# Substitutions in a nanobody modelled against a LysR substrate-binding domain

The starting design is a 125-residue nanobody (VHH) directed at a LysR substrate-binding domain-containing protein from Thermodesulfobacteriota. Residues are numbered sequentially along each chain, without an antibody numbering scheme.

Target: MKQLPDITIWDNDSARIADIDVNLGNAMLRLGLKGLVRIMSEPPLLAREGLLNNVPVLEIQGRYWKIHSNRTITEKECLSLLRIIAG

Starting design: QVQLVESGGGSVQAGGSLRLSCAASGQRFIPLGWGWFRQAPGKEREGVAALNLIEDTTYYADSVKGRFTVSLDNAKNTVYLQMNSLKPEDTALYYCAASLLAIEGLEFVGDDVYWGQGTQVTVSA

Co-folded model of the target and the binder:
Amino acid sequence: MKQLPDITIWDNDSARIADIDVNLGNAMLRLGLKGLVRIMSEPPLLAREGLLNNVPVLEIQGRYWKIHSNRTITEKECLSLLRIIAG
Amino acid sequence: QVQLVESGGGSVQAGGSLRLSCAASGQRFIPLGWGWFRQAPGKEREGVAALNLIEDTTYYADSVKGRFTVSLDNAKNTVYLQMNSLKPEDTALYYCAASLLAIEGLEFVGDDVYWGQGTQVTVSA
Repeated sequence: MKQLPDITIWDNDSARIADIDVNLGNAMLRLGLKGLVRIMSEPPLLAREGLLNNVPVLEIQGRYWKIHSNRTITEKECLSLLRIIAG
Repeated sequence: QVQLVESGGGSVQAGGSLRLSCAASGQRFIPLGWGWFRQAPGKEREGVAALNLIEDTTYYADSVKGRFTVSLDNAKNTVYLQMNSLKPEDTALYYCAASLLAIEGLEFVGDDVYWGQGTQVTVSA
């Protein structure tokens, strides 16, 4: 399986974080990709990154991928993103 | 904040071709929507071509279908507009737009959309 760089979920909504984590994991499995997913949800950390009102965001190798504001990232969207990153 | 720099505008005779480029820089966010818009004197700005990276979809105004092609070089963070079979009606100031959000269609609006300064395209008969 191909190794991805670490992926960070920046978000403050616990239900949405759980949904994105599952969707991202399923997308990785479907594409035969491996990678660690980290969660950064503490308000001071979000504020320091300028993301307190700008979530969810995926961070990969220092770059941010937003996709939507205040909505989950679906498995289909995760597949699309991972194809761009792994491609 | 995304900064956009357009290039490739100029003057060309009808039937000719031009290739516009737009490079994004200076930001951590990766744009997921890219678009080209144009505004002729005395007219409203109109969408010309756009792409959505998440859906892997392109959109074109009817007036340019078959003549214009939008493409992206992700490694260079640069979108292109290949304009073939140019007509005097294509004369306009052409703008690049980038959206942090994935956008369907040619309507780029909101605080997550960033605009270039425009590049002039003039097509003479």

The binder's CDR1 lies along a target strand, Arg63 to Trp65. CDR3 meets the following loop, Lys66 to Ser69, and CDR2 reaches a helix at Glu77 and Ser80. All structures and effects come from comparing computed models of the complex, and none is measured. Each candidate is compared with the reference, the best design up to that point.

## R28D/D112E

In the binder's CDR1, Arg28 forms salt bridges with target Glu49 and Glu59 and hydrogen-bonds to Gly62 and Tyr64. In CDR3, Asp112 pairs with target Lys66. The modelled interface deteriorates sharply, leaving no reliable pose. An aspartate facing the glutamates probably turns attraction into repulsion, though D112E may contribute.

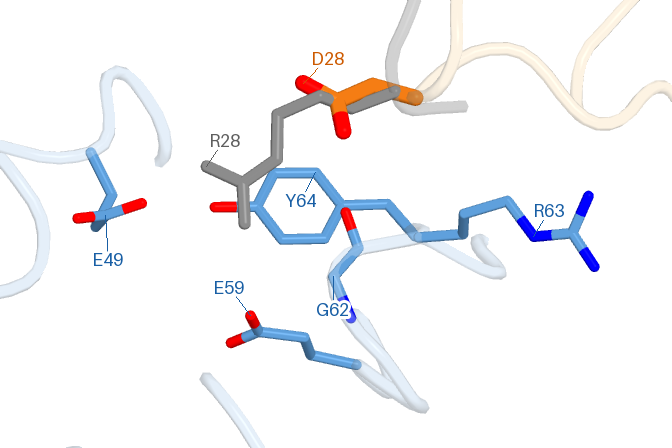
R28D overlaid on the reference pose near target Glu49, Glu59 and Tyr64, with the old side chain gray, the new one orange and target residues blue. Only one of the repeated predictions is pictured each time, with dashes for its possible hydrogen bonds; only those that persist from model to model count as bonds in the text.

## F29L/L32R

In CDR1, Phe29 rests against target Tyr64 and Lys66, and Leu32 against Trp65 and Ile67. The candidate is strongly disfavored by the calculation and cannot be placed with confidence. Leucine offers less surface than the ring, while arginine brings a charge into a nonpolar contact; either could be responsible.

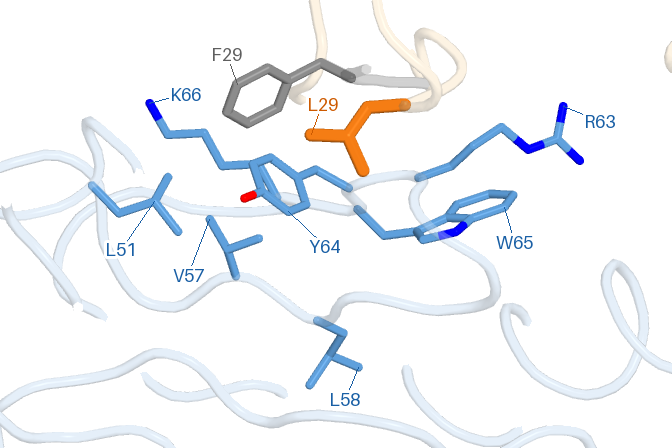
F29L overlaid on the reference pose, with target Tyr64, Trp65 and Lys66.

## R28F/L32Q

These substitutions replace the arginine that bridges target Glu49 and Glu59 and the leucine that covers Trp65 and Ile67. The pair is predicted to be highly deleterious, and no dependable complex emerges. Both sites appear mismatched, with a nonpolar ring facing acids and a polar amide facing hydrophobic groups.

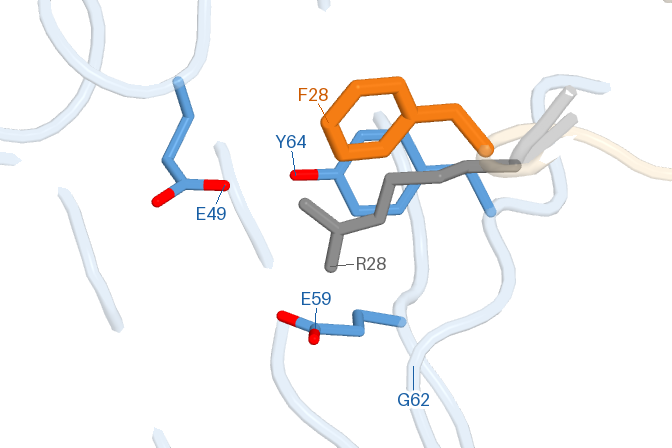
R28F overlaid on the reference pose, with target Glu49, Glu59 and Tyr64.

## L101D/D112E

Within CDR3, Leu101 lies against target Lys66 and His68, while Asp112 pairs with Lys66. The result is computed to be very unfavorable, with an uncertain binding mode. Despite the nearby lysine, position 101 may need nonpolar packing more than a negative charge, although the longer acid at 112 could also interfere.

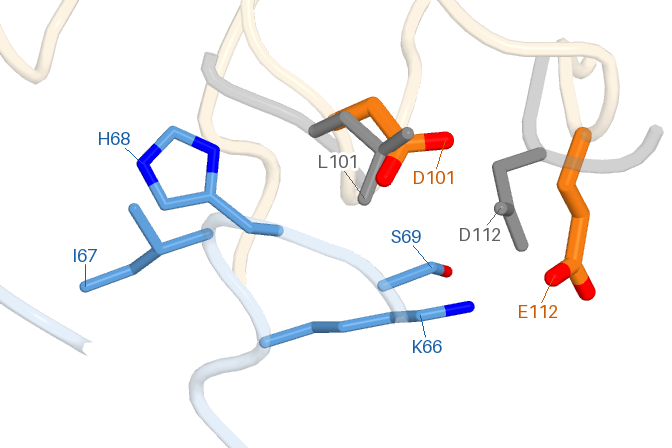
L101D/D112E overlaid on the reference pose, with target Lys66 to Ser69.

## L32F/L101G

Binder Leu32 contacts target Trp65 and Ile67, and Leu101 contacts Lys66 and His68. Replacing both makes the modelled interface deteriorate severely, and no pose is trustworthy. Phenylalanine may be too bulky for its site, while glycine removes a packing side chain and probably loosens CDR3.

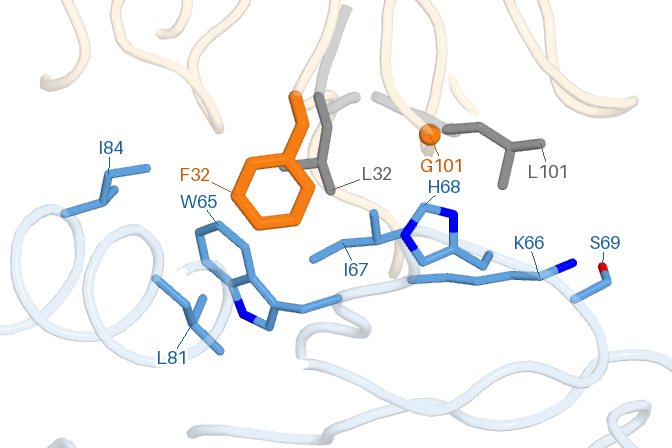
L32F/L101G with target Trp65, Lys66, Ile67 and His68.

## R28L/L100V

Arg28 engages the target's Glu49 and Glu59, whereas Leu100 in CDR3 only grazes Lys66 and Ile67. This candidate is heavily disfavored by the calculation, which finds no convincing placement. Leucine cannot form the arginine's salt bridges, a plausible cause, but the effect of valine is not isolated.

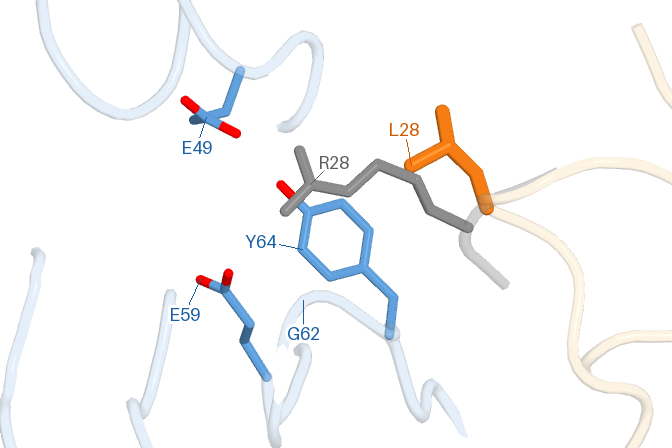
R28L overlaid on the reference pose, with target Glu49, Glu59 and Tyr64.

## L53P/D112L

Leu53 in CDR2 makes marginal contact with target Ile84, and Asp112 forms its salt bridge with Lys66. The combination is predicted to be deleterious. Pro53 still brushes Ile84, and Leu112 lies against Lys66 without balancing its charge. Binder Glu55 also approaches the like-charged target Glu77. The missing ion pair may explain the decline, as may a proline constraining CDR2.

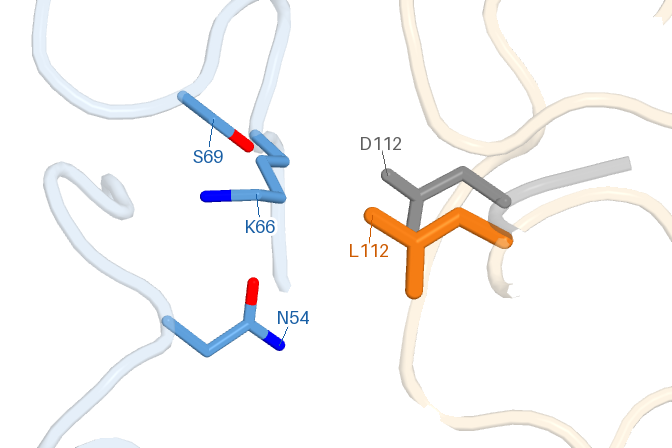
D112L with target Asn54, Lys66 and Ser69.

## R28Y/D112M

Here the substitutions fall on Arg28, partner of target Glu49 and Glu59, and Asp112, partner of Lys66. The change is computed to be strongly unfavorable, and the binder's position becomes uncertain. Neither replacement is charged, so the complex presumably loses electrostatic support at both CDR1 and CDR3.

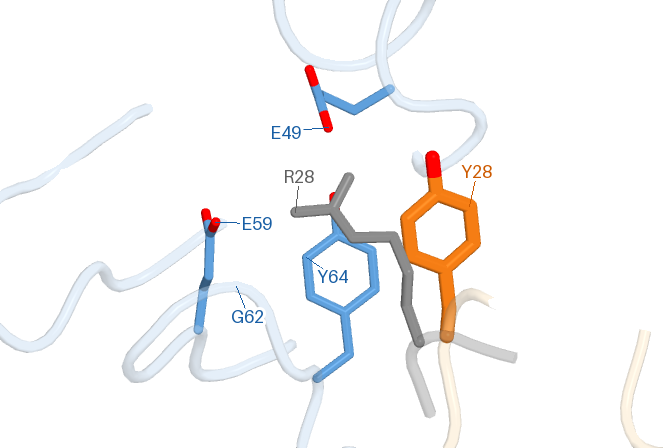
R28Y overlaid on the reference pose, with target Glu49, Glu59 and Tyr64.

## F29I/I30T

Phe29 contacts target Tyr64 and Lys66, while Ile30 lies against Arg63 and Trp65 and pairs its backbone with Tyr64. The modelled interface deteriorates. Ile29 adds contact with Trp65, and Thr30 adds a hydrogen bond to the Tyr64 backbone but no longer covers Arg63. Binder Arg28 gains contact with Glu49 yet loses its backbone pairing with Tyr64. The new contacts apparently fail to repay a poorer fit along the strand.

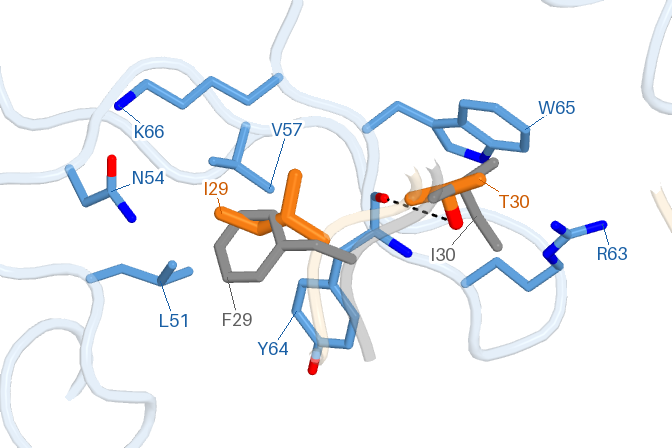
F29I/I30T with target Arg63, Tyr64, Trp65 and Lys66.

## L101V/A102S

Leu101 sits against target Lys66 and His68, and Ala102 makes a backbone hydrogen bond with Ile67. The pair is predicted to be beneficial and is carried forward as the new reference. Val101 keeps the leucine's contacts and adds Ile67, while Ser102 preserves the backbone bond. In CDR2, Ile54 gains contact with target Leu81, although Glu55 nears Glu77. The compact, β-branched valine may seat CDR3 more closely, but its contribution cannot be separated from the serine's.

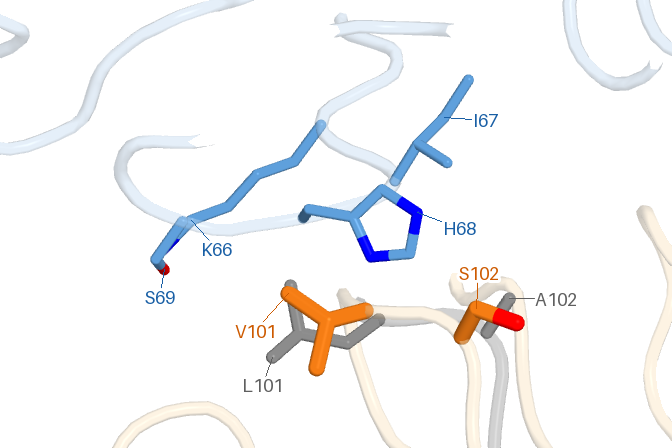
L101V/A102S with target Lys66 to Ser69.

## G33E/V109G

Neither Gly33 in CDR1 nor Val109 in CDR3 touches the target consistently. The modelled interface improves, and both substitutions join L101V/A102S in the reference. The new residues also lack steady contacts, but binder Leu100 gains a backbone hydrogen bond with target Ile67. The effect is probably indirect, through the shape of the binder's loops.

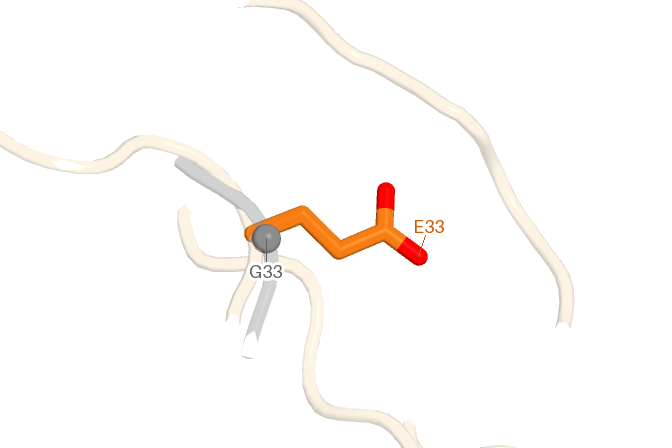
G33E, with no target residue near enough to be drawn.

## S102N/D112N

Ser102 pairs its backbone with target Ile67. In the current reference, Asp112 presses against Lys66, forms a salt bridge with it and hydrogen-bonds to Ser69. The candidate is strongly disfavored by the calculation. Asn102 retains the backbone bond, while Asn112 hydrogen-bonds to Lys66 but loses the ion pair and Ser69. CDR2 also loses packing on target Trp65 and Leu81. A neutral amide seems a poor substitute for the acid, though Asn102 may share the cost.

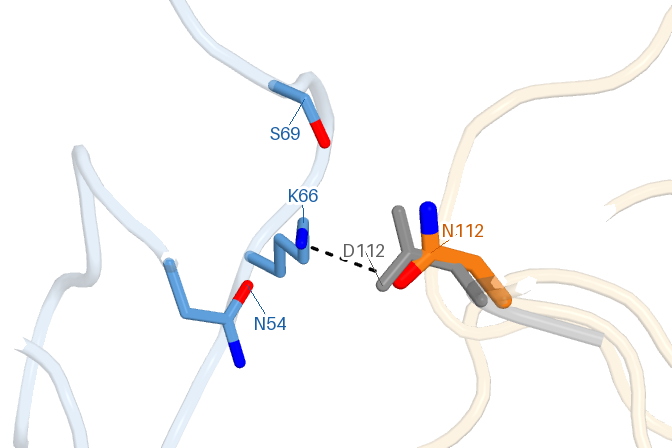
D112N with target Asn54, Lys66 and Ser69.

## L32V/I54Y

Leu32 covers target Trp65 and Ile67, and Ile54 lies on the helix at Glu77, Ser80 and Leu81. A large deterioration of the modelled interface follows. Tyr54 leaves Glu77 and reaches Trp65, Ile67 and Ile84, but Val32 and binder Leu53 both lose Trp65. Valine may be too short, or the ring may crowd its neighbors.

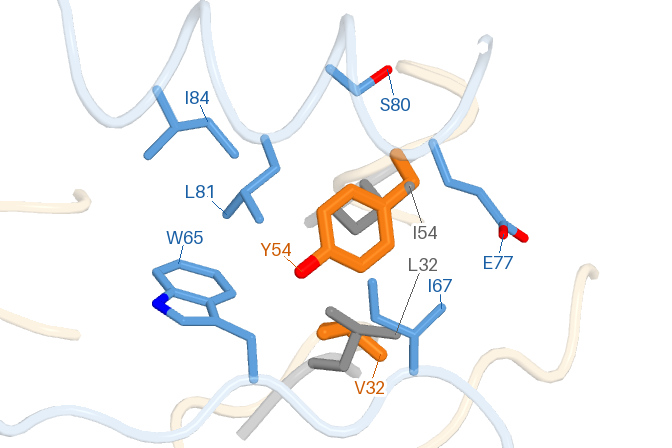
L32V/I54Y with target Trp65, Ile67, Ser80, Leu81 and Ile84.

## R28Y/E55Y

Arg28 pairs with target Glu49 and Glu59, while Glu55 in CDR2 forms a salt bridge with Lys76 and sits near Glu77. The outcome is computed to be highly unfavorable, without a credible pose. Any relief of repulsion from Glu77 is probably outweighed by the lost salt bridges.

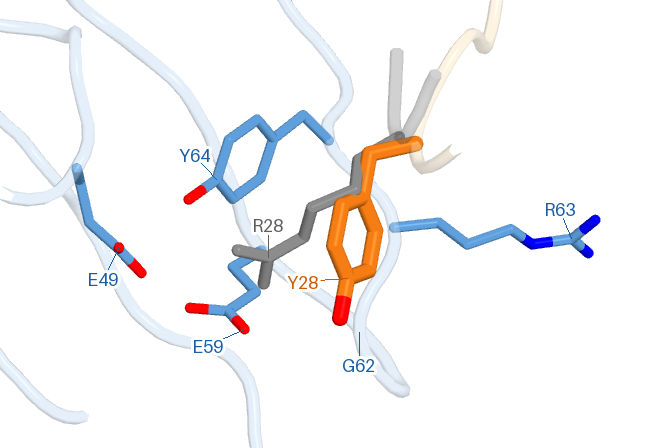
R28Y overlaid on the reference pose, with target Glu49, Glu59 and Tyr64.

## R28Q/L100Q

Arg28 holds the target's Glu49 and Glu59, and Leu100 now rests on Lys66 and shares a backbone bond with Ile67. The substitutions are predicted to be severely deleterious. The binder shifts, leaving Gln28 without steady contact and Gln100 only skimming Arg63 and Lys66. Binder Phe29 comes away from Tyr64 and Lys66. Glutamine's hydrogen-bonding capacity apparently does not preserve the original alignment.

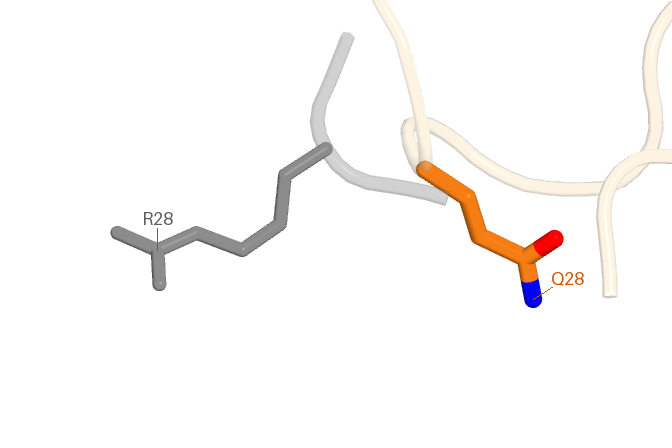
R28Q with the old binder overlaid on the new pose and no target residue near enough to be drawn.

## L32S/V101G

Leu32 contacts target Trp65 and Ile67, and Val101 spans Lys66 to His68. The calculation disfavors this candidate by a wide margin and yields no reliable complex. Both substitutions strip away nonpolar surface, which likely leaves the area around Ile67 poorly covered.

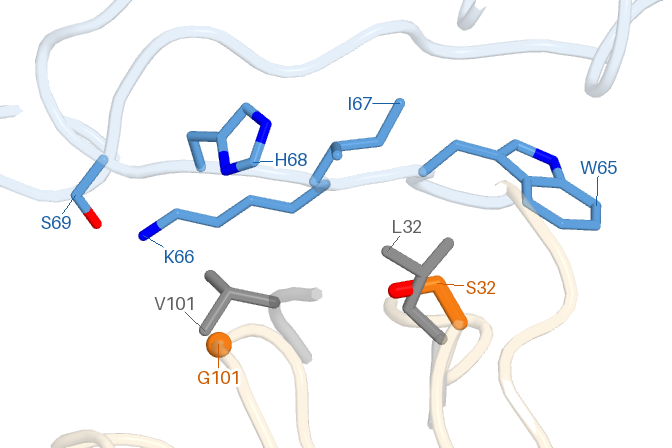
L32S/V101G with target Trp65 to Ser69.

## E55D/L106F

Glu55 pairs with target Lys76 near Glu77, while Leu106 in CDR3 has no consistent target contact. The pair is computed to be very unfavorable. Neither new residue engages the target steadily. Aspartate keeps the charge but may be too short to reach Lys76; the contacts do not reveal any role for Phe106.

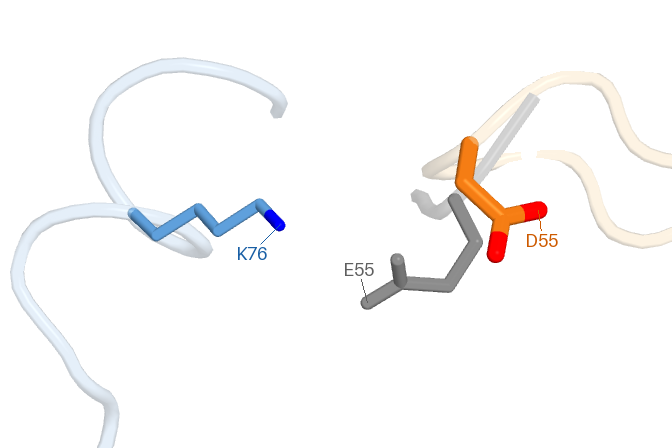
E55D with target Lys76.

## R28L/V101N

Arg28 bridges target Glu49 and Glu59, and Val101 lies along Lys66, Ile67 and His68. The modelled interface deteriorates greatly. Leu28 retains packing and backbone pairing with Tyr64 but has no salt bridges. Asn101 trades packing for a hydrogen bond to the Ile67 backbone, and binder Leu100 loses its own bond there. These remaining contacts seem insufficient to replace the charge and nonpolar surface.

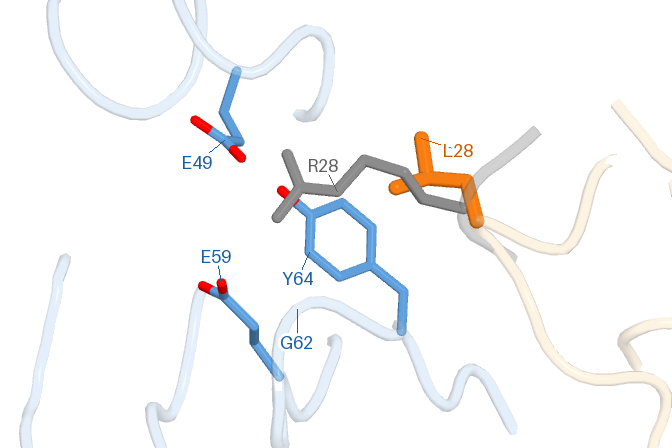
R28L with target Glu49, Glu59 and Tyr64.

## I30L/L100V

Ile30 contacts target Arg63, Tyr64 and Trp65, while Leu100 lies against Lys66 and pairs with the Ile67 backbone. The changes are predicted to be strongly deleterious. Leu30 keeps the isoleucine's contacts, but Val100 retains only glancing ones. Binder Val101 loses His68, and Leu53 loses Trp65. Side-chain shape appears to matter even among aliphatic residues, although neither substitution is tested alone.

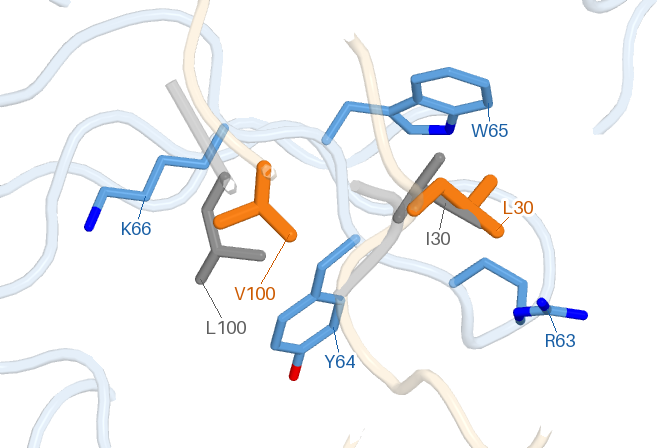
I30L/L100V with target Arg63 to Lys66.

## The resulting design

The best design carries G33E/L101V/A102S/V109G. It is strongly favored over the start by the calculation, and its interface is modelled with confidence.

Final design: QVQLVESGGGSVQAGGSLRLSCAASGQRFIPLEWGWFRQAPGKEREGVAALNLIEDTTYYADSVKGRFTVSLDNAKNTVYLQMNSLKPEDTALYYCAASLVSIEGLEFGGDDVYWGQGTQVTVSA

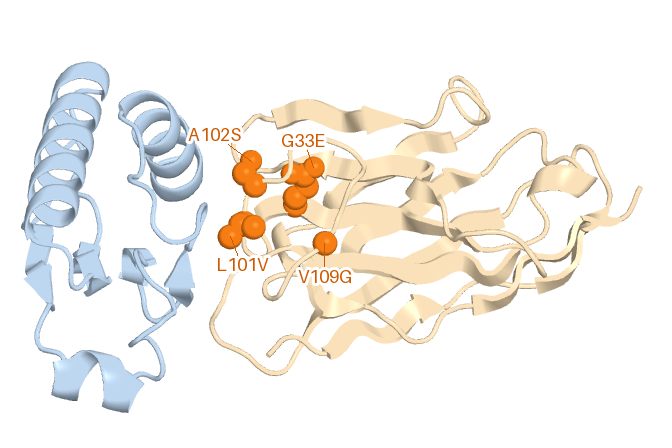
The whole final complex, with the target pale blue, the binder pale orange and side chains that differ from the start as orange spheres.

## What the predictions favor

The predictions favor a binder that follows the target's Arg63 to Ser69 segment, pairing its backbone with Tyr64 and Ile67. Because all substitutions come in pairs, preferences at single positions remain inferences.

The charged sites favor Arg28 opposite target Glu49 and Glu59, Asp112 opposite Lys66, and the reach of Glu55 toward Lys76. Packing is best served by aromatic Phe29 and aliphatic Ile30 and Leu32 along the strand, Leu53 and Ile54 toward the helix, and Leu100 and Val101 on the loop, followed by a small residue at 102. Glu33 and Gly109 are favored together, apparently through loop shape.

The models argue against removing or reversing these charges, putting polar residues or glycine at 32 or 101, resizing Leu32 and shortening Leu100. Added contacts, such as those of Tyr54, bring no predicted net benefit when established packing is lost alongside them.